# Minibinder variants against HybE

A loop tryptophan, flanked by methionine, isoleucine and phenylalanine side chains, marked the site on HybE, a [NiFe]-hydrogenase assembly chaperone from Methylocystis echinoides. All structures and binding effects described here were computed, not measured in a laboratory.

Target sequence: MNDDAARAIGAQLAEIYRRIWTVSMRDVPICNAALEVEAVGFRAYGRAAVGIVLTPWFMNLVIVDSVRESNLPAGIGAMTSVALPAGEVECVGAWLDGFGLLRACSLFSPMFDFAEMAVARTVAEEAMKALFVRPPGSESPDSPAGVGRRALLTGRLRHDEEILS

Starting 85-residue minibinder: MSEAKKIAAEKLDELLEELKENNMTKEEQRDLVIEVMLEIREELKDSPEGQRILRQIMNYVLQRYAQGDFNKELVEDILKVFLGR

In silico complex, binder last:
């Protein structure tokens, strides 16, 4: 896995979720129509691609292994911990038609807290930055300026438009 | 099992029985699944563990739902994956 391959995986996921949005989800009331589908910050990390997929109905951290075993359905619904520079995140295995097996950690489900796409994108960008910062030894668990590292690791995100604006 | 998980499991068991017992259209099943998820989310709003579990469950629901899955099999999977059932 290299960064070009990881970006291509992000683009592929965005294309698939964009098609789902236009075909299946546009009239579903839980969707936030102010938002679009976007892949954010996909990069190589070890043997995997790691990035965020932003949609009108959820924002997910996604991990895609270099080998996607389509004949291992036991991976669907499997809960695993994934080690990132900032710490471990709990992910659930999922199957995506036209793609295969991936692992996802929910950052937001649903997306009602976002008034506009630019805010959602900024939150996703800041989340990727925070996940790839190795904490110094006794680092403070909270930052007044952004998404708390501890909240990301526990699957909680502090989202506030005042923090972003 | 935690209290938050017990509450979620009870609501999902009721949903599962409703999906089995009713002759609903796909649109009606879709609306019922989402309605019940939002009800559980509201009931657990003051429980930090409940909020975390429900975000994960809602995300799984939306992932499957977006691909046309909003039936009893989805509910059975949620009970198994997140609630130990």
């Amino acid at each position: 896995m290299n960064d070009d391959a990881a970006r291509a995986i992000g683009a592929q996921l965005a294309e698939i979720y964009r098609r789902i949005w236009t075909v299946s989800m546009r009239d579903v009331p839980i969707c936030n129509a102010a938002l679009e589908v976007e892949a954010v910050g996909f990069r190589a990390y070890g043997r995997a691609a790691v990035g965020i997929v932003l949609t009108p109905w959820f924002m997910n951290l996604v991990i895609v292994d270099s080998v996607r075993e389509s004949n291992l359905p036991a991976g669907i619904g499997a809960m695993t911990s994934v080690a990132l520079p900032a710490g471990e995140v709990e992910c659930v295995g999922a199957w995506l038609d036209g793609f295969g097996l991936l692992r996802a950690c929910s950052l937001f489900s649903p997306m009602f807290d976002f008034a506009e796409m630019a805010v959602a994108r900024t939150v996703a960008e800041e989340a990727m930055k925070a996940l790839f910062v190795r904490p110094p030894g006794s680092e403070s668990p909270d930052s007044p300026a952004g998404v708390g590292r501890r909240a990301l690791l526990t699957g909680r995100l502090r989202h506030d438009e005042e923090i972003l604006s | 099992m935690s209290e938050a998980k017990k509450i979620a499991a009870e609501k999902l068991d009721e949903l599962l029985e409703e999906l089995k017992e009713n002759n609903m259209t796909k649109e009606e099943q879709r609306d019922l699944v989402i309605e019940v998820m939002l009800e559980i989310r509201e009931e657990l709003k003051d429980s930090p563990e409940g909020q975390r579990i429900l975000r994960q469950i809602m995300n799984y629901v939306l992932q499957r739902y977006a691909q046309g899955d909003f039936n009893k099999e989805l509910v059975e999977d949620i009970l198994k994956v997140f609630l130990g059932r």

In the starting design, the first to serve as the current lead, helix 3 supplied most contacts. Its Met58, Leu62, Tyr65 and Ala66 covered the target's nonpolar Met25, Val28, Ile30 and Trp57, while its Arg55, Asn59, Gln63 and Gln67 formed hydrogen bonds. Helices 2 and 4 added further packing.

(1) N59D lowered the binder's predicted affinity. On helix 3, Asn59 had hydrogen-bonded to target Asn60 and Ser109 and rested against Ser106. Aspartate kept only the Asn60 bond, and new salt bridges elsewhere did not compensate. The spot probably suited a neutral amide, which can both donate and accept hydrogen bonds.

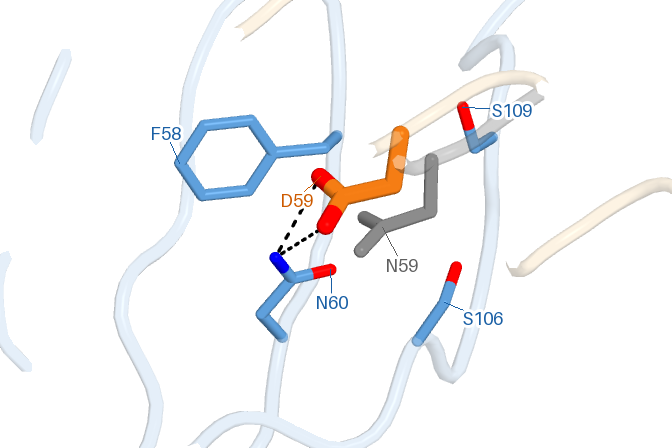
N59D near target Asn60, Ser106 and Ser109, with the old side chain gray, the new one orange and target residues blue. Dashes in these pictures mark polar contacts in a single prediction; the description keeps to bonds found in a majority of the models.

(2) For Q63E, the computed call was no real difference, so the current lead stood. Glutamate preserved the hydrogen bond from helix 3 to target Tyr17 and leaned on that tyrosine instead of Phe58 and Ala94. Its similar length and ability to accept a hydrogen bond may have made the charge tolerable.

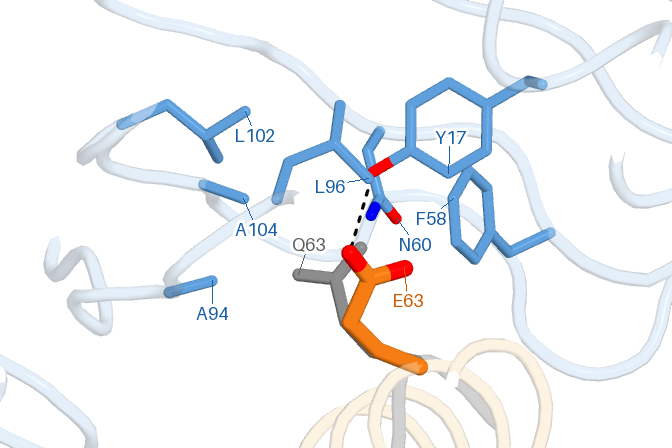
Q63E with target Tyr17, Phe58 and Ala94.

(3) Following L62F, the binder was predicted to hold the target far less tightly. Leu62, on helix 3, had nestled against target Ile30 and Trp57. The variant could not be placed reliably on the target, so crowding by the larger, rigid ring was only a plausible explanation.

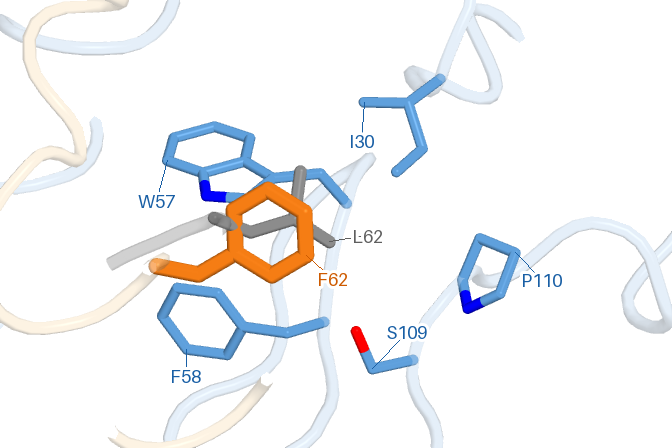
L62F with target Ile30, Trp57 and Phe58.

(4) In modelled binding, the L62K variant was severely impaired. Again, no dependable bound arrangement emerged. Lysine would bring a charge to the nonpolar surface of target Ile30 and Trp57, where shedding its water would probably be costly.

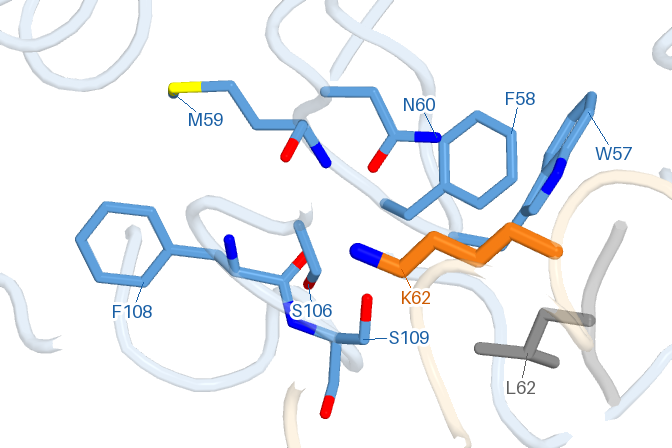
L62K laid onto the earlier design's pose, with target Trp57, Phe58 and Asn60.

(5) R55L+A66I sharply lowered predicted affinity. On helix 3, Leu55 still touched target Ser106 and Phe108 but lacked arginine's hydrogen bonds to the backbone of Ser106 and Gly155. Further along, the bulkier Ile66 kept target Trp57 but exchanged Met25 for Ile20. Binder Asn59 also lost its bond to target Ser109. Either replacement, or both, could have been responsible.

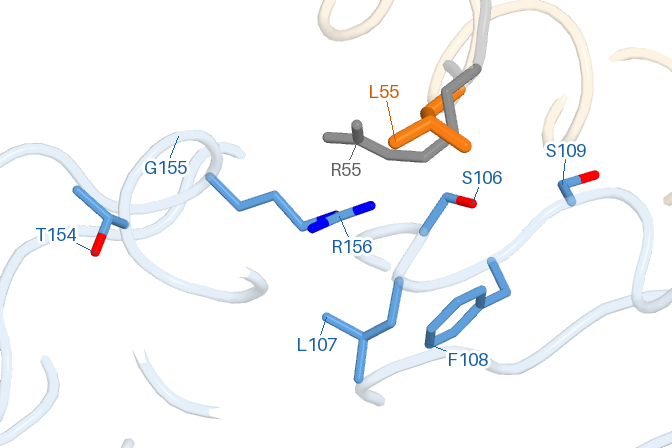
R55L with target Ser106, Phe108 and Gly155.

(6) For V81I, the computed call was better, and this variant became the current lead. On helix 4, isoleucine lay against target Gly77 and Met79, just as valine had. Its extra carbon may have filled the space more snugly, although the contact partners were unchanged.

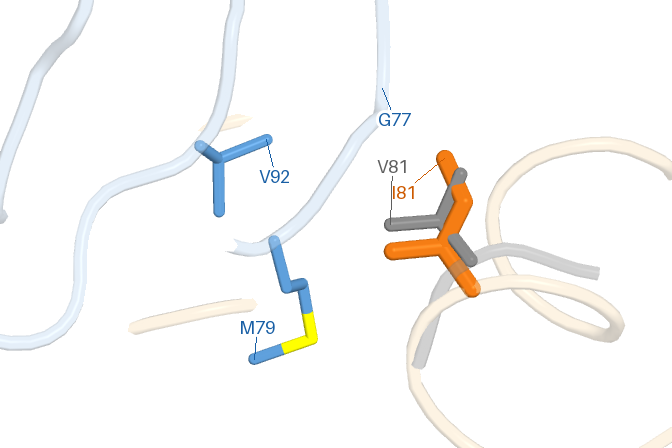
V81I with target Gly77, Met79 and Val92.

(7) Following Q63Y, the binder was expected to bind about as tightly as the current lead, which was retained. Tyrosine gave up the hydrogen bond to target Tyr17 and the contact with Phe58. It kept Ala94, however, and both touched Trp95 and bonded to its backbone, apparently an even trade.

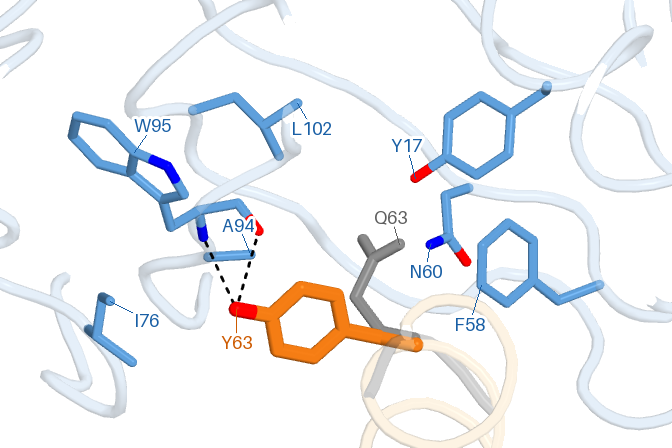
Q63Y with target Tyr17, Ala94 and Trp95.

(8) In predicted binding, the V61A variant was improved, and it became the current lead, with V81I retained. Neither valine nor alanine at this helix 3 position touched the target consistently, so direct contacts did not explain the gain. Alanine's greater preference for helices was one possible reason.

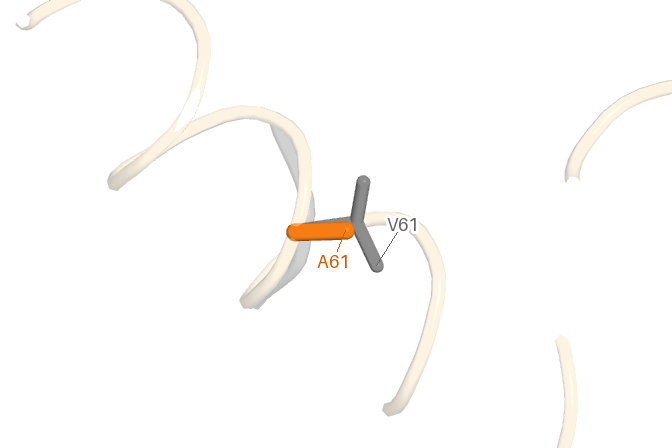
V61A, with no target residue near enough to be drawn.

(9) N59L+A66M cut predicted affinity steeply. Leu59 sat against target Ala104 and Ser106 but could not reproduce asparagine's bonds to Asn60 and Ser109. Met66 reached target Ile20 and left Met25 and Trp57, while binder Leu38 and Arg41 parted from target Phe112. Lost polar bonds and added bulk were both plausible causes, and the pair did not separate them.

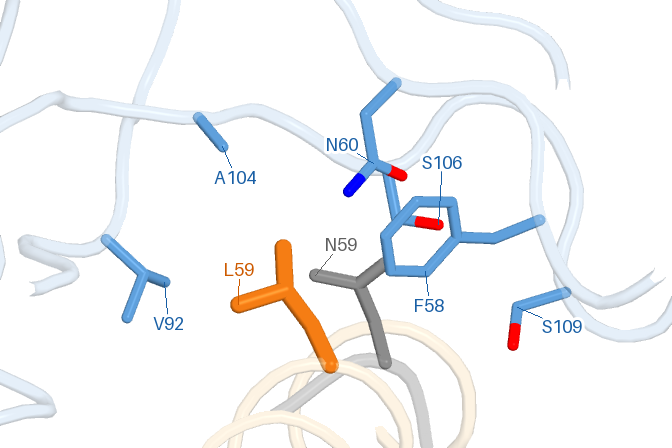
N59L with target Asn60, Ala104, Ser106 and Ser109.

(10) For I34W, the computed call was far worse. Tryptophan on helix 2 met the same target residues as isoleucine, Val28 and Ile30. However, binder Leu38 lost target Ile30 and Phe112, and binder Arg30 lost its bond to the backbone of target Ser24. The large ring may have propped the helix away from the surface.

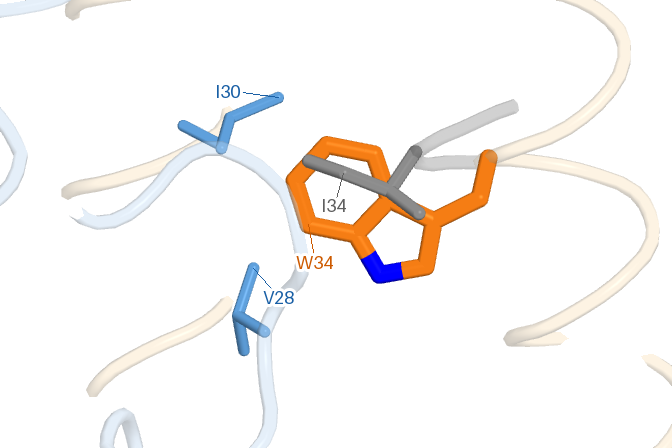
I34W with target Val28 and Ile30.

(11) Following L62A+Y65V, the binder was predicted to bind less tightly. Both helix 3 side chains shrank: Ala62 only grazed target Ile30, Trp57 and Phe58, and Val65 lost target Val28 and scarcely reached Met25. Binder Met58 also lost target Ile30. Poorer coverage of the nonpolar patch was the likely cost, with each replacement's share unknown.

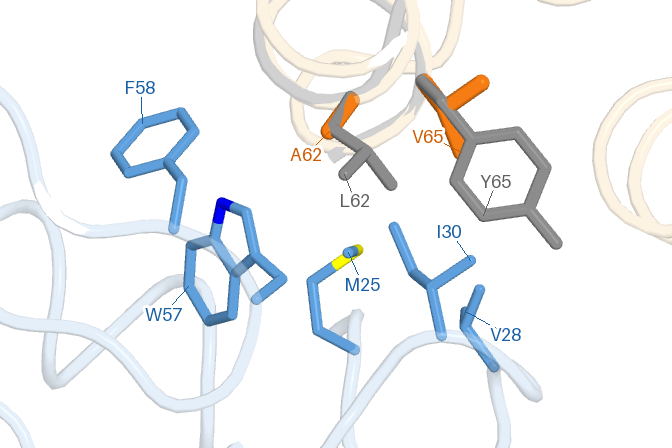
L62A+Y65V with target Met25, Val28, Ile30 and Trp57.

(12) In modelled binding, the L62F variant, now built on the lead carrying V61A+V81I, was again badly impaired. This time it could be placed: Phe62 touched target Ile30 but lost Trp57, and binder Arg30, Ile34 and Leu38 each lost a contact. This suggested that the position needed leucine's shape as well as its nonpolar character.

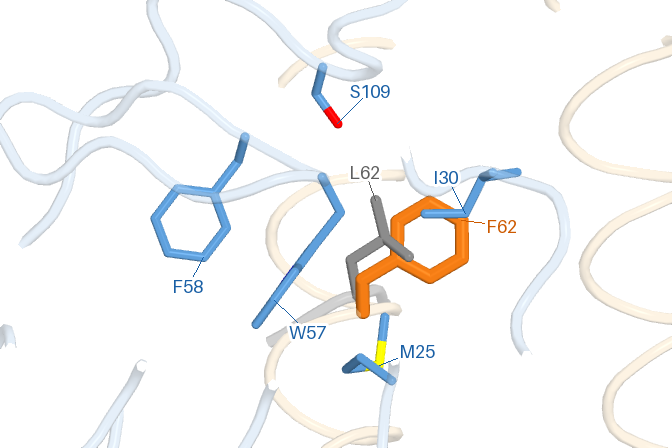
L62F with target Met25, Ile30, Trp57 and Phe58.

(13) A66T+Q67E lowered predicted affinity. Thr66, like the other larger residues tried there, met target Ile20 and lost Met25. Next to it, Glu67 kept a bond to the backbone of target Trp95 but lost the Asp97 backbone bond and the Leu96 contact. Glutamate lacks glutamine's donor group and may have been unwelcome near an aspartate, though neither replacement was tested alone.

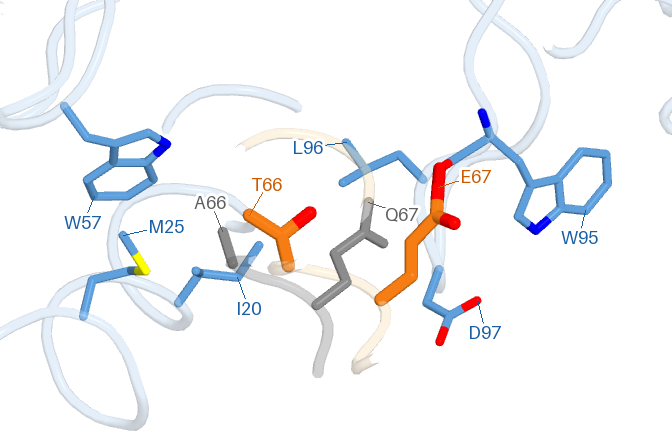
A66T+Q67E with target Ile20, Met25, Trp57, Trp95 and Asp97.

(14) For Q51R+L54I, the computed call was better, and both replacements joined V61A+V81I in the current lead. Neither helix 3 position held a lasting contact with the target before or after. The contacts therefore left the gain unexplained, and neither replacement could be credited alone.

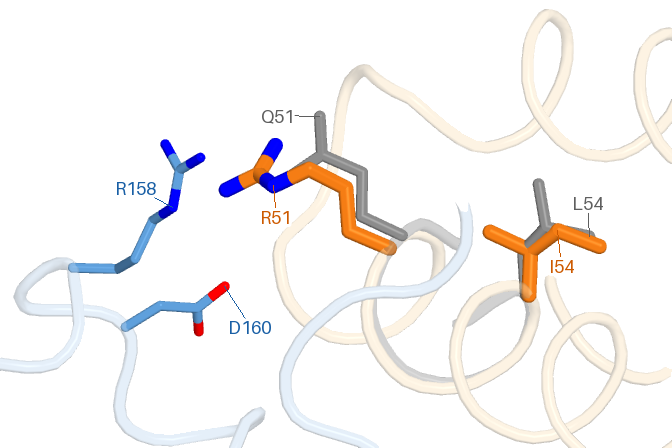
Q51R+L54I with target Arg158 and Asp160.

(15) Following R41Y, the binder was expected to bind about as tightly as the current lead. On helix 2, tyrosine kept arginine's contact with target Pro110 and added Phe112, a natural partner for an aromatic ring. Binder Ile34 and Leu38 also reached target Pro29. These additions brought no clear benefit, and Arg41 stayed.

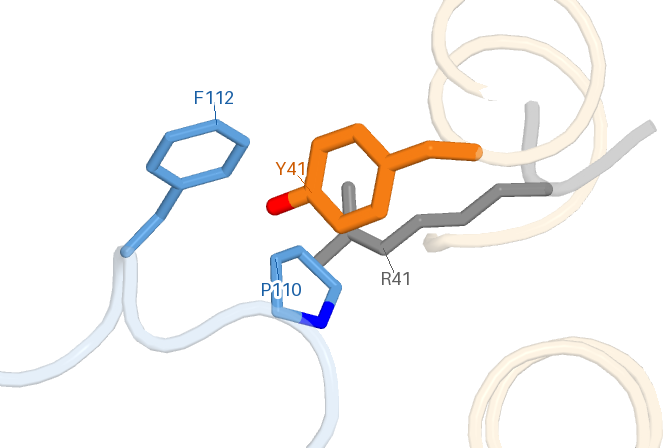
R41Y with target Pro110 and Phe112.

(16) In predicted binding, the I81V variant was essentially unchanged, and Ile81 stayed. Restoring valine on helix 4 kept target Gly77 but lost Met79. The earlier advantage of isoleucine did not show here, so it may have been modest or dependent on the surrounding sequence.

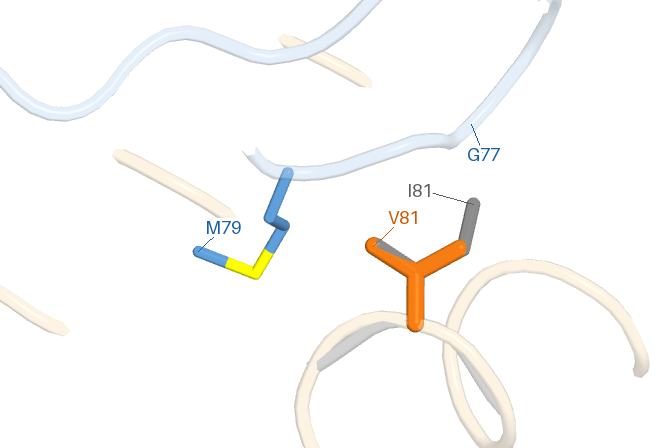
I81V with target Gly77 and Met79.

The best design overall was variant 14, carrying Q51R+L54I+V61A+V81I. Its predicted binding was far better than that of the start, and its interface was modelled with confidence.

Final sequence: MSEAKKIAAEKLDELLEELKENNMTKEEQRDLVIEVMLEIREELKDSPEGRRIIRQIMNYALQRYAQGDFNKELVEDILKIFLGR

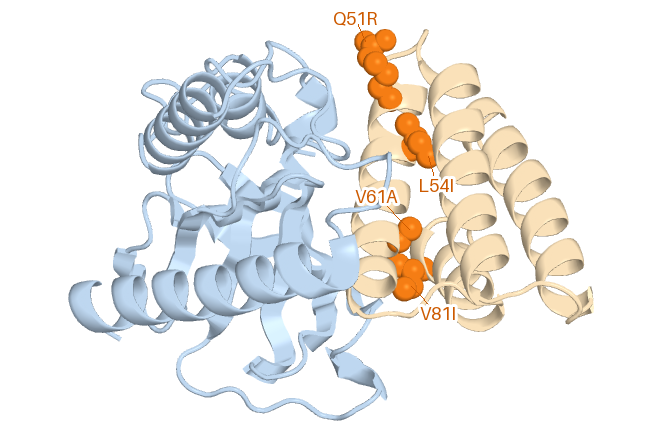
The final complex, with the target pale blue, the binder pale orange and side chains that differ from the start as orange spheres.

Overall, the predictions favored closely fitted nonpolar side chains over target Met25, Val28, Ile30 and Trp57. On the binder, that meant leucine at 62 and isoleucine at 34, with Tyr65 and a small Ala66 supported only by paired replacements. Beside that patch they favored a neutral amide at binder position 59 for target Asn60 and Ser109 and, less certainly, Arg55 and Gln67 for bonds to the target backbone. Binder position 63 accepted glutamine, glutamate or tyrosine, position 41 accepted arginine or tyrosine, and isoleucine at 81 was at least as good as valine. Ala61 and the Arg51 and Ile54 pair helped without steady target contact. The predictions argued against aromatic bulk at 34 or 62, lysine at 62, aspartate at 59, and shrinking 62 and 65 together.